Fitting an antibody to the middle domain of a fatty acid kinase subunit A-like protein

This site poses a problem of mixed chemistry. Leucines, isoleucines and phenylalanines lie among charged and polar groups on a surface of helices, loops and strands, and a binder has to cover the former without stranding the latter away from water. The target is a fatty acid kinase subunit A-like middle domain-containing protein from an unclassified Candidatus Omnitrophota bacterium, and the sequence may represent just one domain. The binder is an antibody Fv. All structures and effects on binding described here come from a model's predictions, and none is measured.

Target sequence: MITKYALEFILHSKDSSPEIIKNSLAEFGNGLVVSLDSTQKENCNYRVSMITEDPTLVFDLCSQLGRIRSVKVQEAVV

Starting heavy and light variable domains: VH: QVQLQQSGPELVRPGVSVKISCKGSGYTFTKSYMHWVKQSHAKSLEWIGVFLIRFNLINYNQKFKGRATMTVDKSSSTAYMELARLTSEDSAIYYCARFERRLGEPYYLQYWGQGTSVTVSS VL: DIVLTQSPASLAVSLGQRATISCRASESVQLSEFIFMNWFQQKPGQPPKLLISAASRLASGVPARFIGSGSGTDFSLNIHPVEEDDTAMYFCQQSIYAPATFGGGTKLEIK

Folding the sequences together gives this model.
């Protein structure tokens, strides 16, 4: 059994889009949702949520796209 | 086998530009993320930026933005980094590098070019 | 930018002894339990080689005598026992926020 993690974070990226973020992360998990963070005035903060087997791999990739904030990670209970 | 082959040494005068090539082989070039790194001296390593080739997106270190230009030629699987308005402080070895970690792999795969020496002299 | 301060700048160690290299970051390089501090080795005339990722995870083919540790802002690389082949420059590097930055390097020599 491979452990899965529920992952949620904010990605601040000036040169990205929901589509670029979705395409970058698609192979690393399921249930991927990317939306603009409505709590910020700048249109470059994206809320990302997904289920993944490897949160570090997701973060390594996202650090190339921007700055990661507000991380919530929870082991998925089956 | 993954290989990154860089262009040869450059000796140039101040104020000109240099364009370094990095030809990849042994992997799907368009799915790679290409990093460029500068090493001025044995103790000085600086990240120039990354080209997310799959998405045609470039993230430059702000220090080099406006002087460095990263491009790719997908048909020849070659990445390029051009540095403009050279000064003696740009004399360095420049590396291209591809880092990869795949789902289920416990370690990074790393592939480096051999380095390109750039010497800026009057 | 995150500044990484390495110490010592240079280190001479007898064969078979322990070498310890420190790296301090100007701000945390950790998100929750996930750490973004890496260590590189560079021998003369070669590109850098990744030794350790995530503070303590060995890269492929790296012997277990290389031991990384630390969290938050304070990290170390231990080499024990030191072997002749370990003569090199060693760099810490953070990958949490662009631009990725490197420490100033530590030259390890076998005396």
């Amino acid at each position: 059994m491979i452990t899965k993690y529920a992952l949620e974070f904010i990605l601040h990226s000036k040169d990205s889009s929901p589509e670029i973020i979705k395409n970058s992360l698609a192979e690393f998990g399921n249930g991927l949702v990317v939306s603009l963070d409505s709590t910020q005035k700048e249109n470059c903060n994206y809320r990302v949520s997904m289920i993944t087997e490897d949160p570090t791999l997701v973060f390594d990739l996202c650090s190339q796209l921007g700055r990661i904030r507000s991380v919530k990670v929870q082991e998925a209970v089956v | 086998q993954v290989q990154l082959q860089q262009s040869g040494p450059e000796l140039v005068r101040p104020g000109v530009s240099v364009k370094i090539s990095c030809k990849g082989s042994g992997y799907t070039f368009t799915k790679s993320y290409m990093h460029w790194v500068k090493q001025s001296h044995a103790k000085s390593l600086e990240w120039i930026g990354v080209f997310l080739i799959r998405f045609n997106l470039i993230n430059y270190n702000q220090k080099f933005k406006g002087r460095a230009t990263m491009t790719v030629d997908k048909s020849s699987s070659t990445a390029y980094m051009e540095l403009a308005r050279l000064t003696s402080e740009d004399s360095a070895i420049y590396y291209c590098a591809r880092f990869e970690r795949r789902l289920g792999e416990p370690y990074y795969l790393q592939y480096w070019g051999q380095g390109t020496s750039v010497t800026v002299s009057s | 930018d995150i500044v990484l301060t390495q110490s010592p700048a240079s280190l001479a160690v007898s064969l078979g002894q322990r070498a310890t290299i420190s790296c301090r970051a100007s701000e945390s390089v950790q998100l929750s339990e996930f750490i973004f501090m890496n260590w590189f080795q560079q021998k003369p005339g070669q590109p850098p080689k990744l030794l350790i990722s995530a503070a303590s995870r060995l890269a492929s083919g790296v012997p277990a005598r290389f031991i990384g540790s630390g969290s938050g802002t304070d990290f170390s690389l231990n080499i024990h026992p030191v072997e002749e082949d370990d003569t090199a420059m060693y760099f810490c590097q953070q990958s949490i926020y662009a631009p990725a930055t490197f420490g100033g390097g530590t030259k390890l020599e076998i005396k």

Residues are numbered sequentially along each chain, without an antibody numbering scheme. At the start, the heavy chain lies against target Ile20, Leu57, Leu61 and Leu65, while the light chain covers target Phe59 and the strand carrying Arg67 and Ile68. Each step modifies the template, the best design so far, and is compared with it.

Step 1. Heavy p.Leu57Tyr, in CDR-H2, is predicted to leave binding about the same. The leucine rests against target Asp15 and Ile20. Tyrosine keeps both, reaches target Leu65 and hydrogen bonds to its backbone. The extra contacts bring no clear return, perhaps because the new bond only repays the cost of taking a hydroxyl out of water. The template is unchanged.

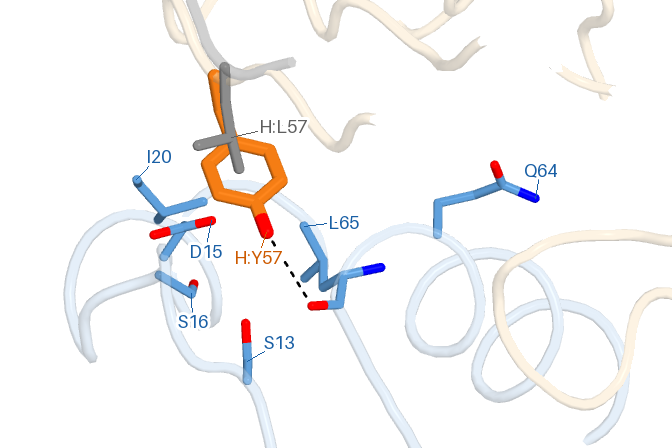
Heavy p.Leu57Tyr near target Asp15, Ile20 and Leu65, with the old side chain in gray, the new one in orange and target residues in blue. Here and below, any dashes link polar atoms that lie close in one sampled model; the text follows the consensus of the predictions, so the two can differ.

Step 2. Heavy p.Arg101His in CDR-H3 and light p.Ile96Val in CDR-L3 are together predicted to strengthen binding. The arginine lies against target Leu57, and the more compact histidine touches Asp60 as well. Light residue 96 only grazes target Ser63 in either form. Elsewhere, heavy Leu52 gains target Gln64, and light Leu31 and Phe36 gain target Phe59 and Thr56, respectively. This suggests a closer fit across both chains, though neither substitution can be credited alone. Both enter the template.

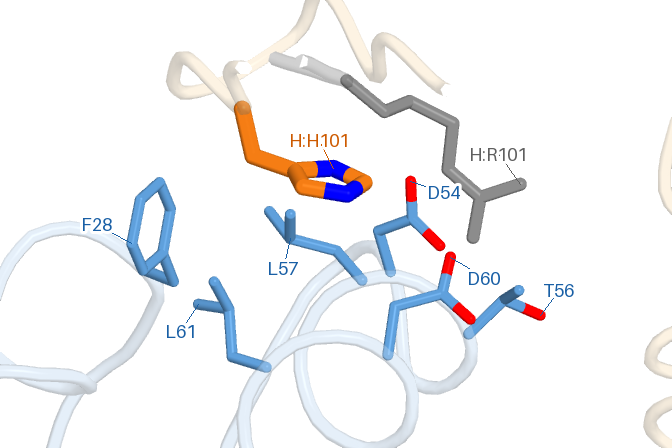
Heavy p.Arg101His with target Leu57, Asp60 and Leu61.

Step 3. With heavy p.Tyr33Trp, p.Leu57Phe and p.Arg102Lys, the design is predicted to bind better. In CDR-H1, Tyr33 touches only target Leu61, whereas tryptophan spans Ser24, Leu61, Gln64 and Leu65. Heavy residue 57 extends from target Ile20 alone, in this template, to Asp15, Ser16 and Leu65 too. Heavy residue 102 stays at the fringe of target Leu57. Heavy His35 gains a hydrogen bond to target Gln64, while heavy Arg54 loses a salt bridge to target Glu27. Broader coverage of the nonpolar patch by the two rings plausibly outweighs that loss. All three are carried forward.

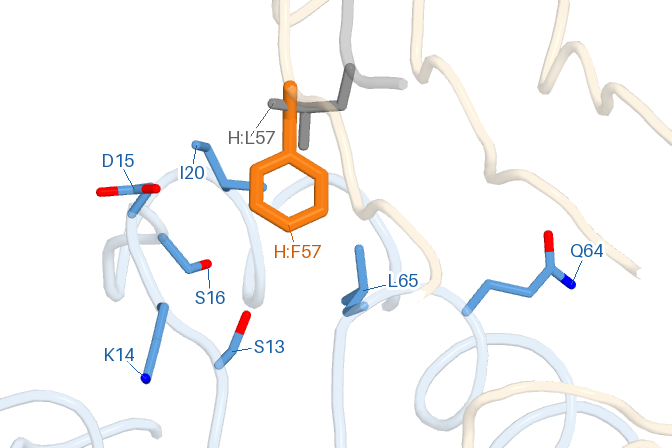
Heavy p.Leu57Phe with target Asp15, Ser16, Ile20 and Leu65.

Step 4. Heavy p.Leu109Met, in CDR-H3, is expected to make little difference to binding. Neither side chain makes lasting contact with the target, so an exchange of similar hydrophobic residues has little to act on. The template keeps leucine.

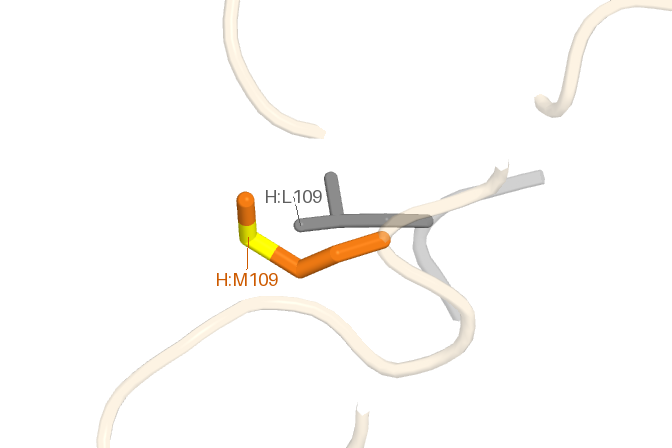
Heavy p.Leu109Met, with no target residue near enough to be drawn.

Step 5. Heavy p.Asn59Tyr, light p.Ser95Gly and light p.Tyr97Leu are predicted to weaken binding sharply. Heavy Asn59, in CDR-H2, hydrogen bonds to the backbone of target Gln64. Tyrosine trades that bond for contact with target Leu65, which heavy Trp33 loses. In CDR-L3, the backbone hydrogen bond from light Ser95 to target Ser63 disappears with glycine, possibly because the loop becomes more flexible. Light residue 97 has no persistent contact before or after. Losing two polar anchors is a likely cause, and the set is dropped.

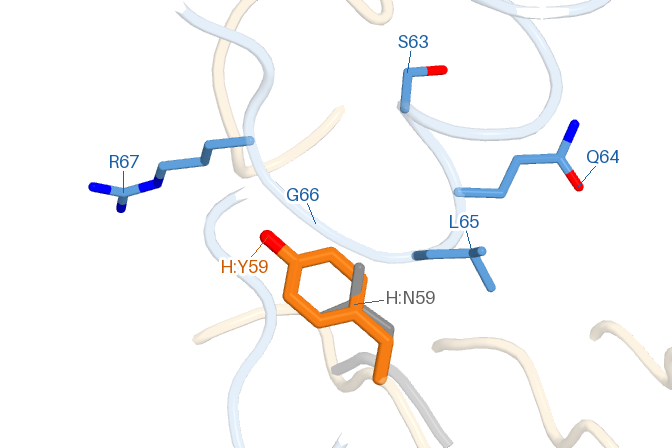
Heavy p.Asn59Tyr with target Gln64, Leu65 and Gly66.

Step 6. The combination of heavy p.Leu52Phe, heavy p.Phe57Tyr and light p.Phe36Ile is expected to hurt binding. Heavy residue 52, in CDR-H2, shifts from target Leu65 to Ile20. Heavy Tyr57 keeps the phenylalanine's contacts and again bonds to the backbone of target Leu65. In CDR-L1, light Phe36 covers target Thr56, Phe59 and Asp60, but isoleucine reaches only Thr56. Reduced packing on target Leu65 and Phe59 may be responsible. None is kept.

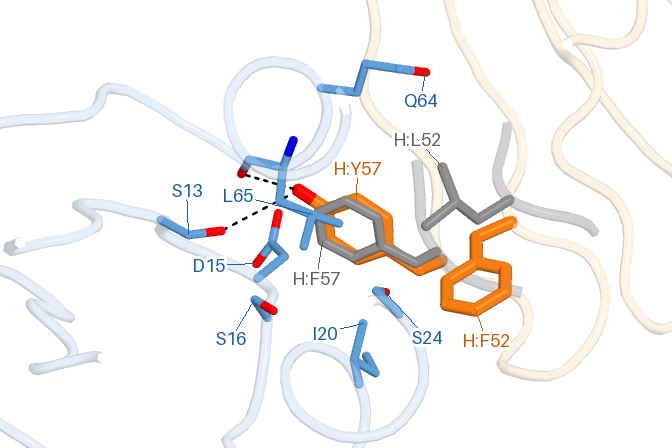
Heavy p.Phe57Tyr and p.Leu52Phe with target Asp15, Ser16, Ile20 and Leu65.

Step 7. A design carrying heavy p.Leu52Ile and light p.Arg57Asn is predicted to bind worse. Isoleucine preserves the contact with target Leu65, and light residue 57, in CDR-L2, has no stable partner in either form. However, heavy Phe57 loses target Ile20. Branching nearer the backbone may disturb CDR-H2, or the lost positive charge may matter near the target's acidic residues; the contacts do not settle it. The template stands.

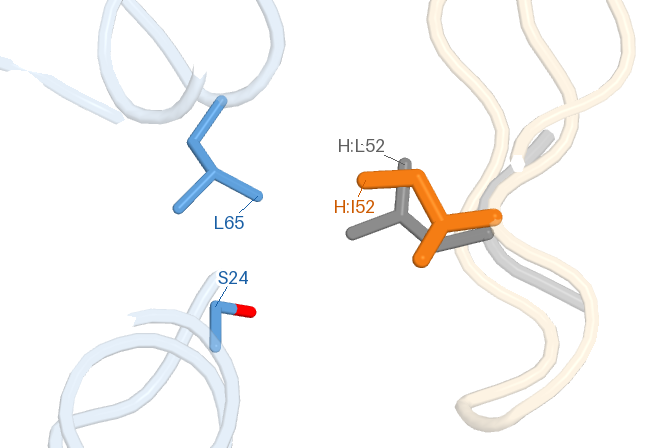
Heavy p.Leu52Ile with target Ser24 and Leu65.

Step 8. Light p.Phe36Trp on its own is predicted to weaken binding. The indole retains target Phe59 and Asp60 but gives up Thr56, and heavy Leu103 loses target Glu53. Despite small gains elsewhere, the larger ring seems to fit this helix less well. Phenylalanine stays.

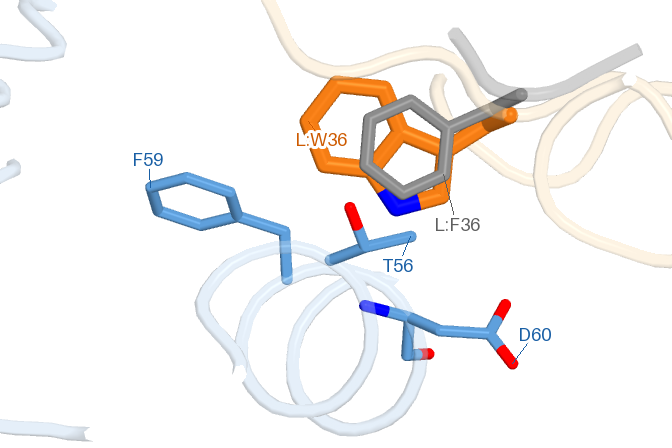
Light p.Phe36Trp with target Thr56, Phe59 and Asp60.

Step 9. Heavy p.Tyr108Gly and light p.Tyr97Glu are expected to help binding. Light Tyr97 has no steady partner in the template, whereas glutamate lies along target Arg67 and forms a salt bridge with it. In CDR-H3, glycine gives up the tyrosine's contact with target Asp60, and heavy Phe99 now meets Asp60, Leu61 and Gln64. Charge pairing and extra room for Phe99 are both reasonable explanations, which this step cannot separate. Both substitutions join the template.

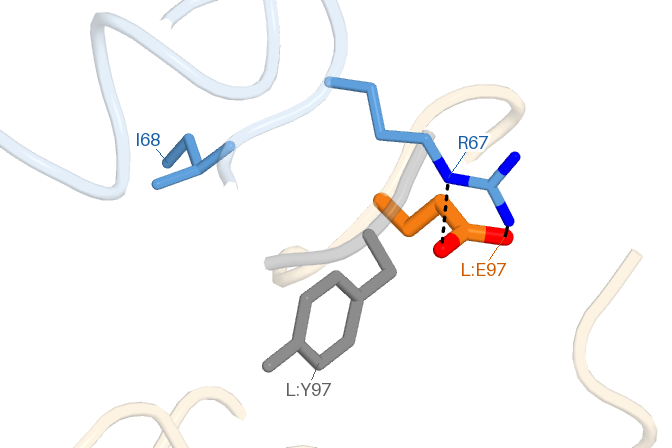
Light p.Tyr97Glu with target Arg67 and Ile68.

Step 10. Binding is predicted to be worse with heavy p.Leu52Pro, light p.Phe36Tyr and light p.Ser95Thr. Proline scarcely reaches target Leu65, which the leucine packs against. Light Tyr36 keeps the ring's contacts and adds a hydrogen bond to the backbone of target Thr56. Light Thr95 retains the backbone bond to target Ser63 but loses the serine's bond to Asp60. The new bond apparently cannot offset these losses, and proline may also strain CDR-H2. The set is discarded.

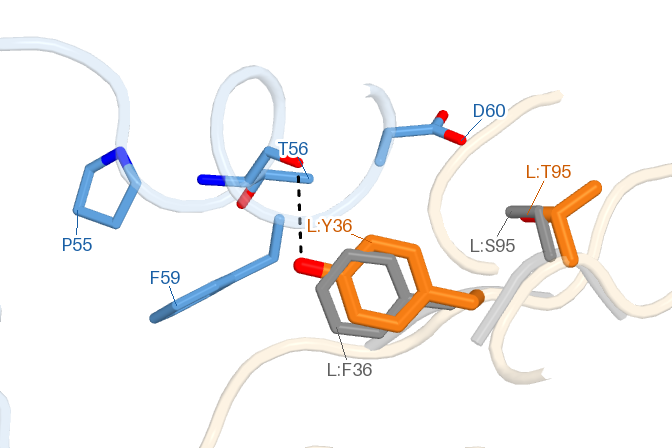
Light p.Phe36Tyr and p.Ser95Thr with target Thr56, Phe59 and Asp60.

Step 11. Heavy p.Trp33Phe with light p.Leu31Trp is predicted to bind much worse. The smaller heavy-chain ring holds target Leu61 and Gln64 but no longer reaches Ser24 or Leu65. In CDR-L1, tryptophan touches the same target residues as leucine, Phe59, Ile68 and Val71, adding bulk without new partners. Heavy Phe57 also loses target Ile20, and heavy Phe99 loses target Asp60. Underfilling one site and crowding the other could each contribute. Neither substitution is retained.

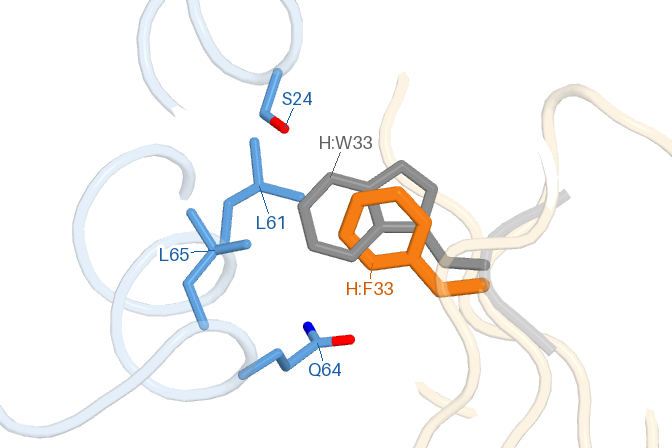
Heavy p.Trp33Phe with target Ser24, Leu61, Gln64 and Leu65.

Step 12. Heavy p.Asn59Trp and p.Leu103Tyr are expected to hurt binding badly. Trp59 replaces the backbone hydrogen bond to target Gln64 with one to Leu65 and packs on that residue. In CDR-H3, residue 103 goes from touching only target Phe28 to bonding with its backbone and also contacting Glu53, Asp54 and Leu57. Meanwhile, heavy Trp33 loses target Leu65 and heavy Val50 loses target Gln64. As in step 5, a large ring at heavy 59 appears to displace Trp33, which may matter more than the added contacts. The template is unchanged.

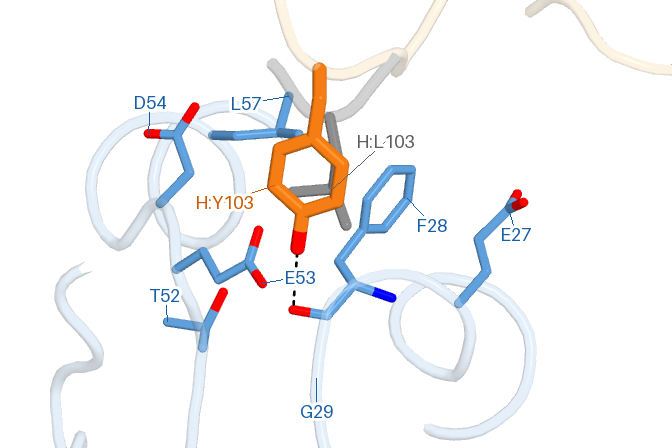
Heavy p.Leu103Tyr with target Phe28, Glu53, Asp54 and Leu57.

Step 13. Pairing heavy p.Trp33Tyr with heavy p.Leu103Ile is predicted to weaken binding. Tyrosine keeps only target Leu61 of the tryptophan's partners, while isoleucine touches target Phe28 just as leucine does. Heavy His35 loses its hydrogen bond to target Gln64, although heavy His101 gains one to target Asp60. Thinner packing around heavy 33 is the likelier cause. Both are dropped.

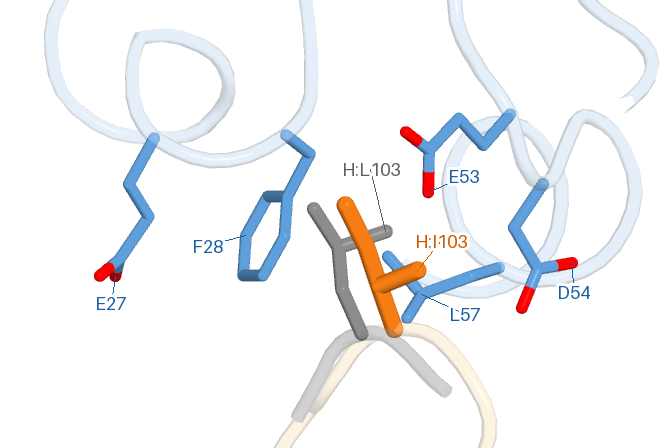
Heavy p.Leu103Ile with target Phe28, Glu53 and Leu57.

Step 14. Heavy p.Phe57Leu, a single reversion, is expected to hurt binding. Phenylalanine spans target Asp15, Ser16, Ile20 and Leu65, while leucine touches only Asp15. This isolates a contribution from one substitution of step 3. Since tyrosine brings no gain in step 1, the preference may be for a ring without a hydroxyl, though the backgrounds differ. Phe57 remains.

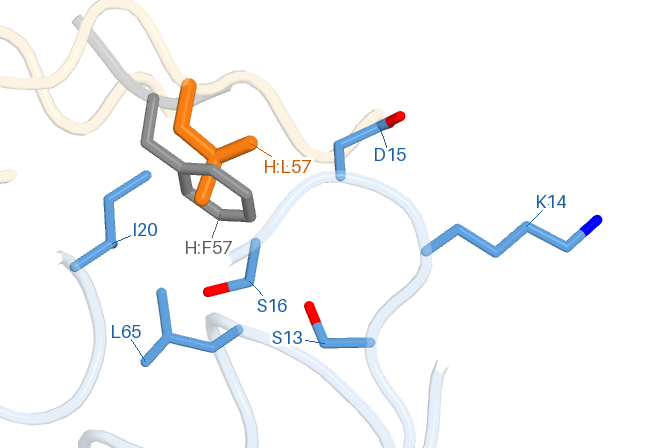
Heavy p.Phe57Leu with target Asp15, Ser16, Ile20 and Leu65.

Step 15. With heavy p.Trp33Tyr, light p.Ser32Glu and light p.Arg57Lys, the antibody is predicted to bind worse. Heavy Tyr33 falls short of target Ser24 and Leu65. Light Glu32, in CDR-L1, packs on target Val73, which serine only brushes, placing a charge beside a nonpolar group. Light Arg57 forms a salt bridge with target Asp54 in this template, and lysine does not keep it. Any of these could contribute, and none is adopted.

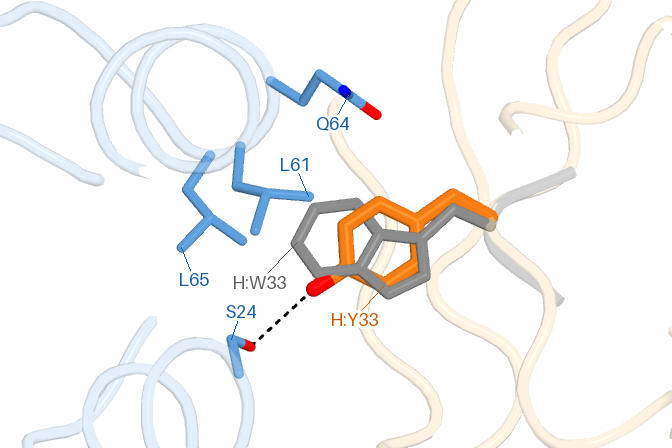
Heavy p.Trp33Tyr with target Ser24, Leu61, Gln64 and Leu65.

Step 16. Light p.Phe34Leu, in CDR-L1, is predicted to strengthen binding. Phenylalanine touches target Tyr5, Pro55, Phe59 and Val73, whereas leucine keeps only Pro55 and Phe59. A shorter list of contacts does not explain the gain, although the smaller side chain may sit with less strain. The substitution is kept.

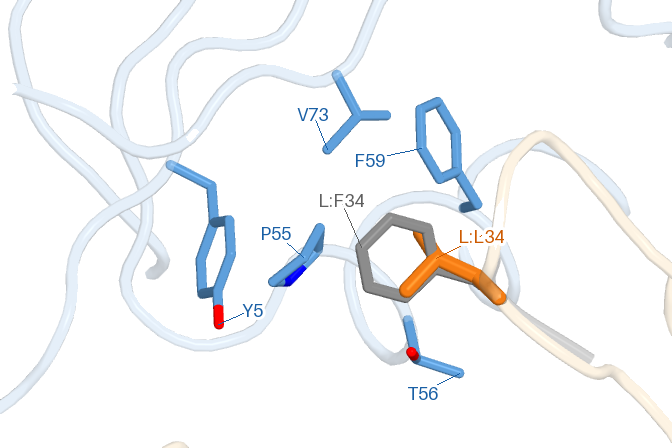
Light p.Phe34Leu with target Tyr5, Pro55, Phe59 and Val73.

The design from step 16 is the best overall. It is predicted to bind far better than the start, and its interface is modelled with confidence. It carries heavy p.Tyr33Trp, p.Leu57Phe, p.Arg101His, p.Arg102Lys and p.Tyr108Gly, with light p.Phe34Leu, p.Ile96Val and p.Tyr97Glu.

Final heavy and light variable domains: VH: QVQLQQSGPELVRPGVSVKISCKGSGYTFTKSWMHWVKQSHAKSLEWIGVFLIRFNFINYNQKFKGRATMTVDKSSSTAYMELARLTSEDSAIYYCARFEHKLGEPYGLQYWGQGTSVTVSS VL: DIVLTQSPASLAVSLGQRATISCRASESVQLSELIFMNWFQQKPGQPPKLLISAASRLASGVPARFIGSGSGTDFSLNIHPVEEDDTAMYFCQQSVEAPATFGGGTKLEIK

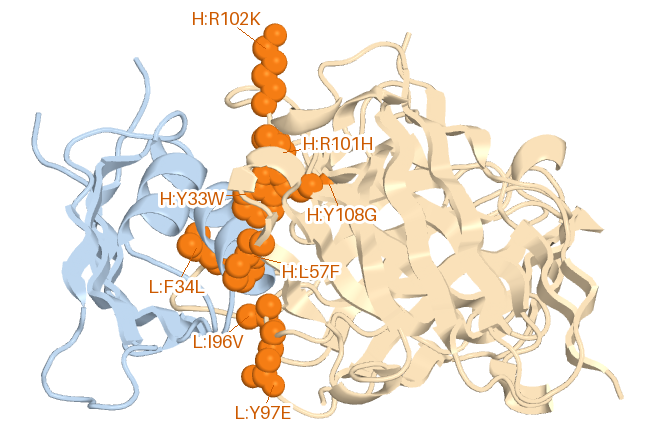
The final complex, with the target in pale blue, the binder in pale orange and side chains that differ from the start as orange spheres.

The predictions favor close nonpolar coverage of the target helix running from Pro55 to Leu65. On the heavy chain, that means tryptophan at 33 over target Leu61, Gln64 and Leu65, leucine at 52, and phenylalanine at 57 between target Asp15 and Leu65. Heavy Phe99, His101, Leu103 and Tyr107 extend the coverage toward target Phe28 and Leu57. Around target Phe59, the light chain does best with moderate bulk: leucine at 31 and 34, and phenylalanine at 36. The favored polar partners are heavy His35 and Asn59 for target Gln64, light Ser95 for target Asp60 and Ser63, light Glu97 for target Arg67, and light Arg57 for target Asp54.

The predictions argue against smaller rings at heavy 33, large rings at heavy 59, replacing heavy Leu52, leucine at heavy 57 and tryptophan at light 36. The last two are tested singly, as is the benefit of light Leu34, while the other preferences rest on combined substitutions or modelled contacts. Throughout, an added contact or hydrogen bond is a poor guide on its own, and the favored side chains are generally those that fit without displacing their neighbors.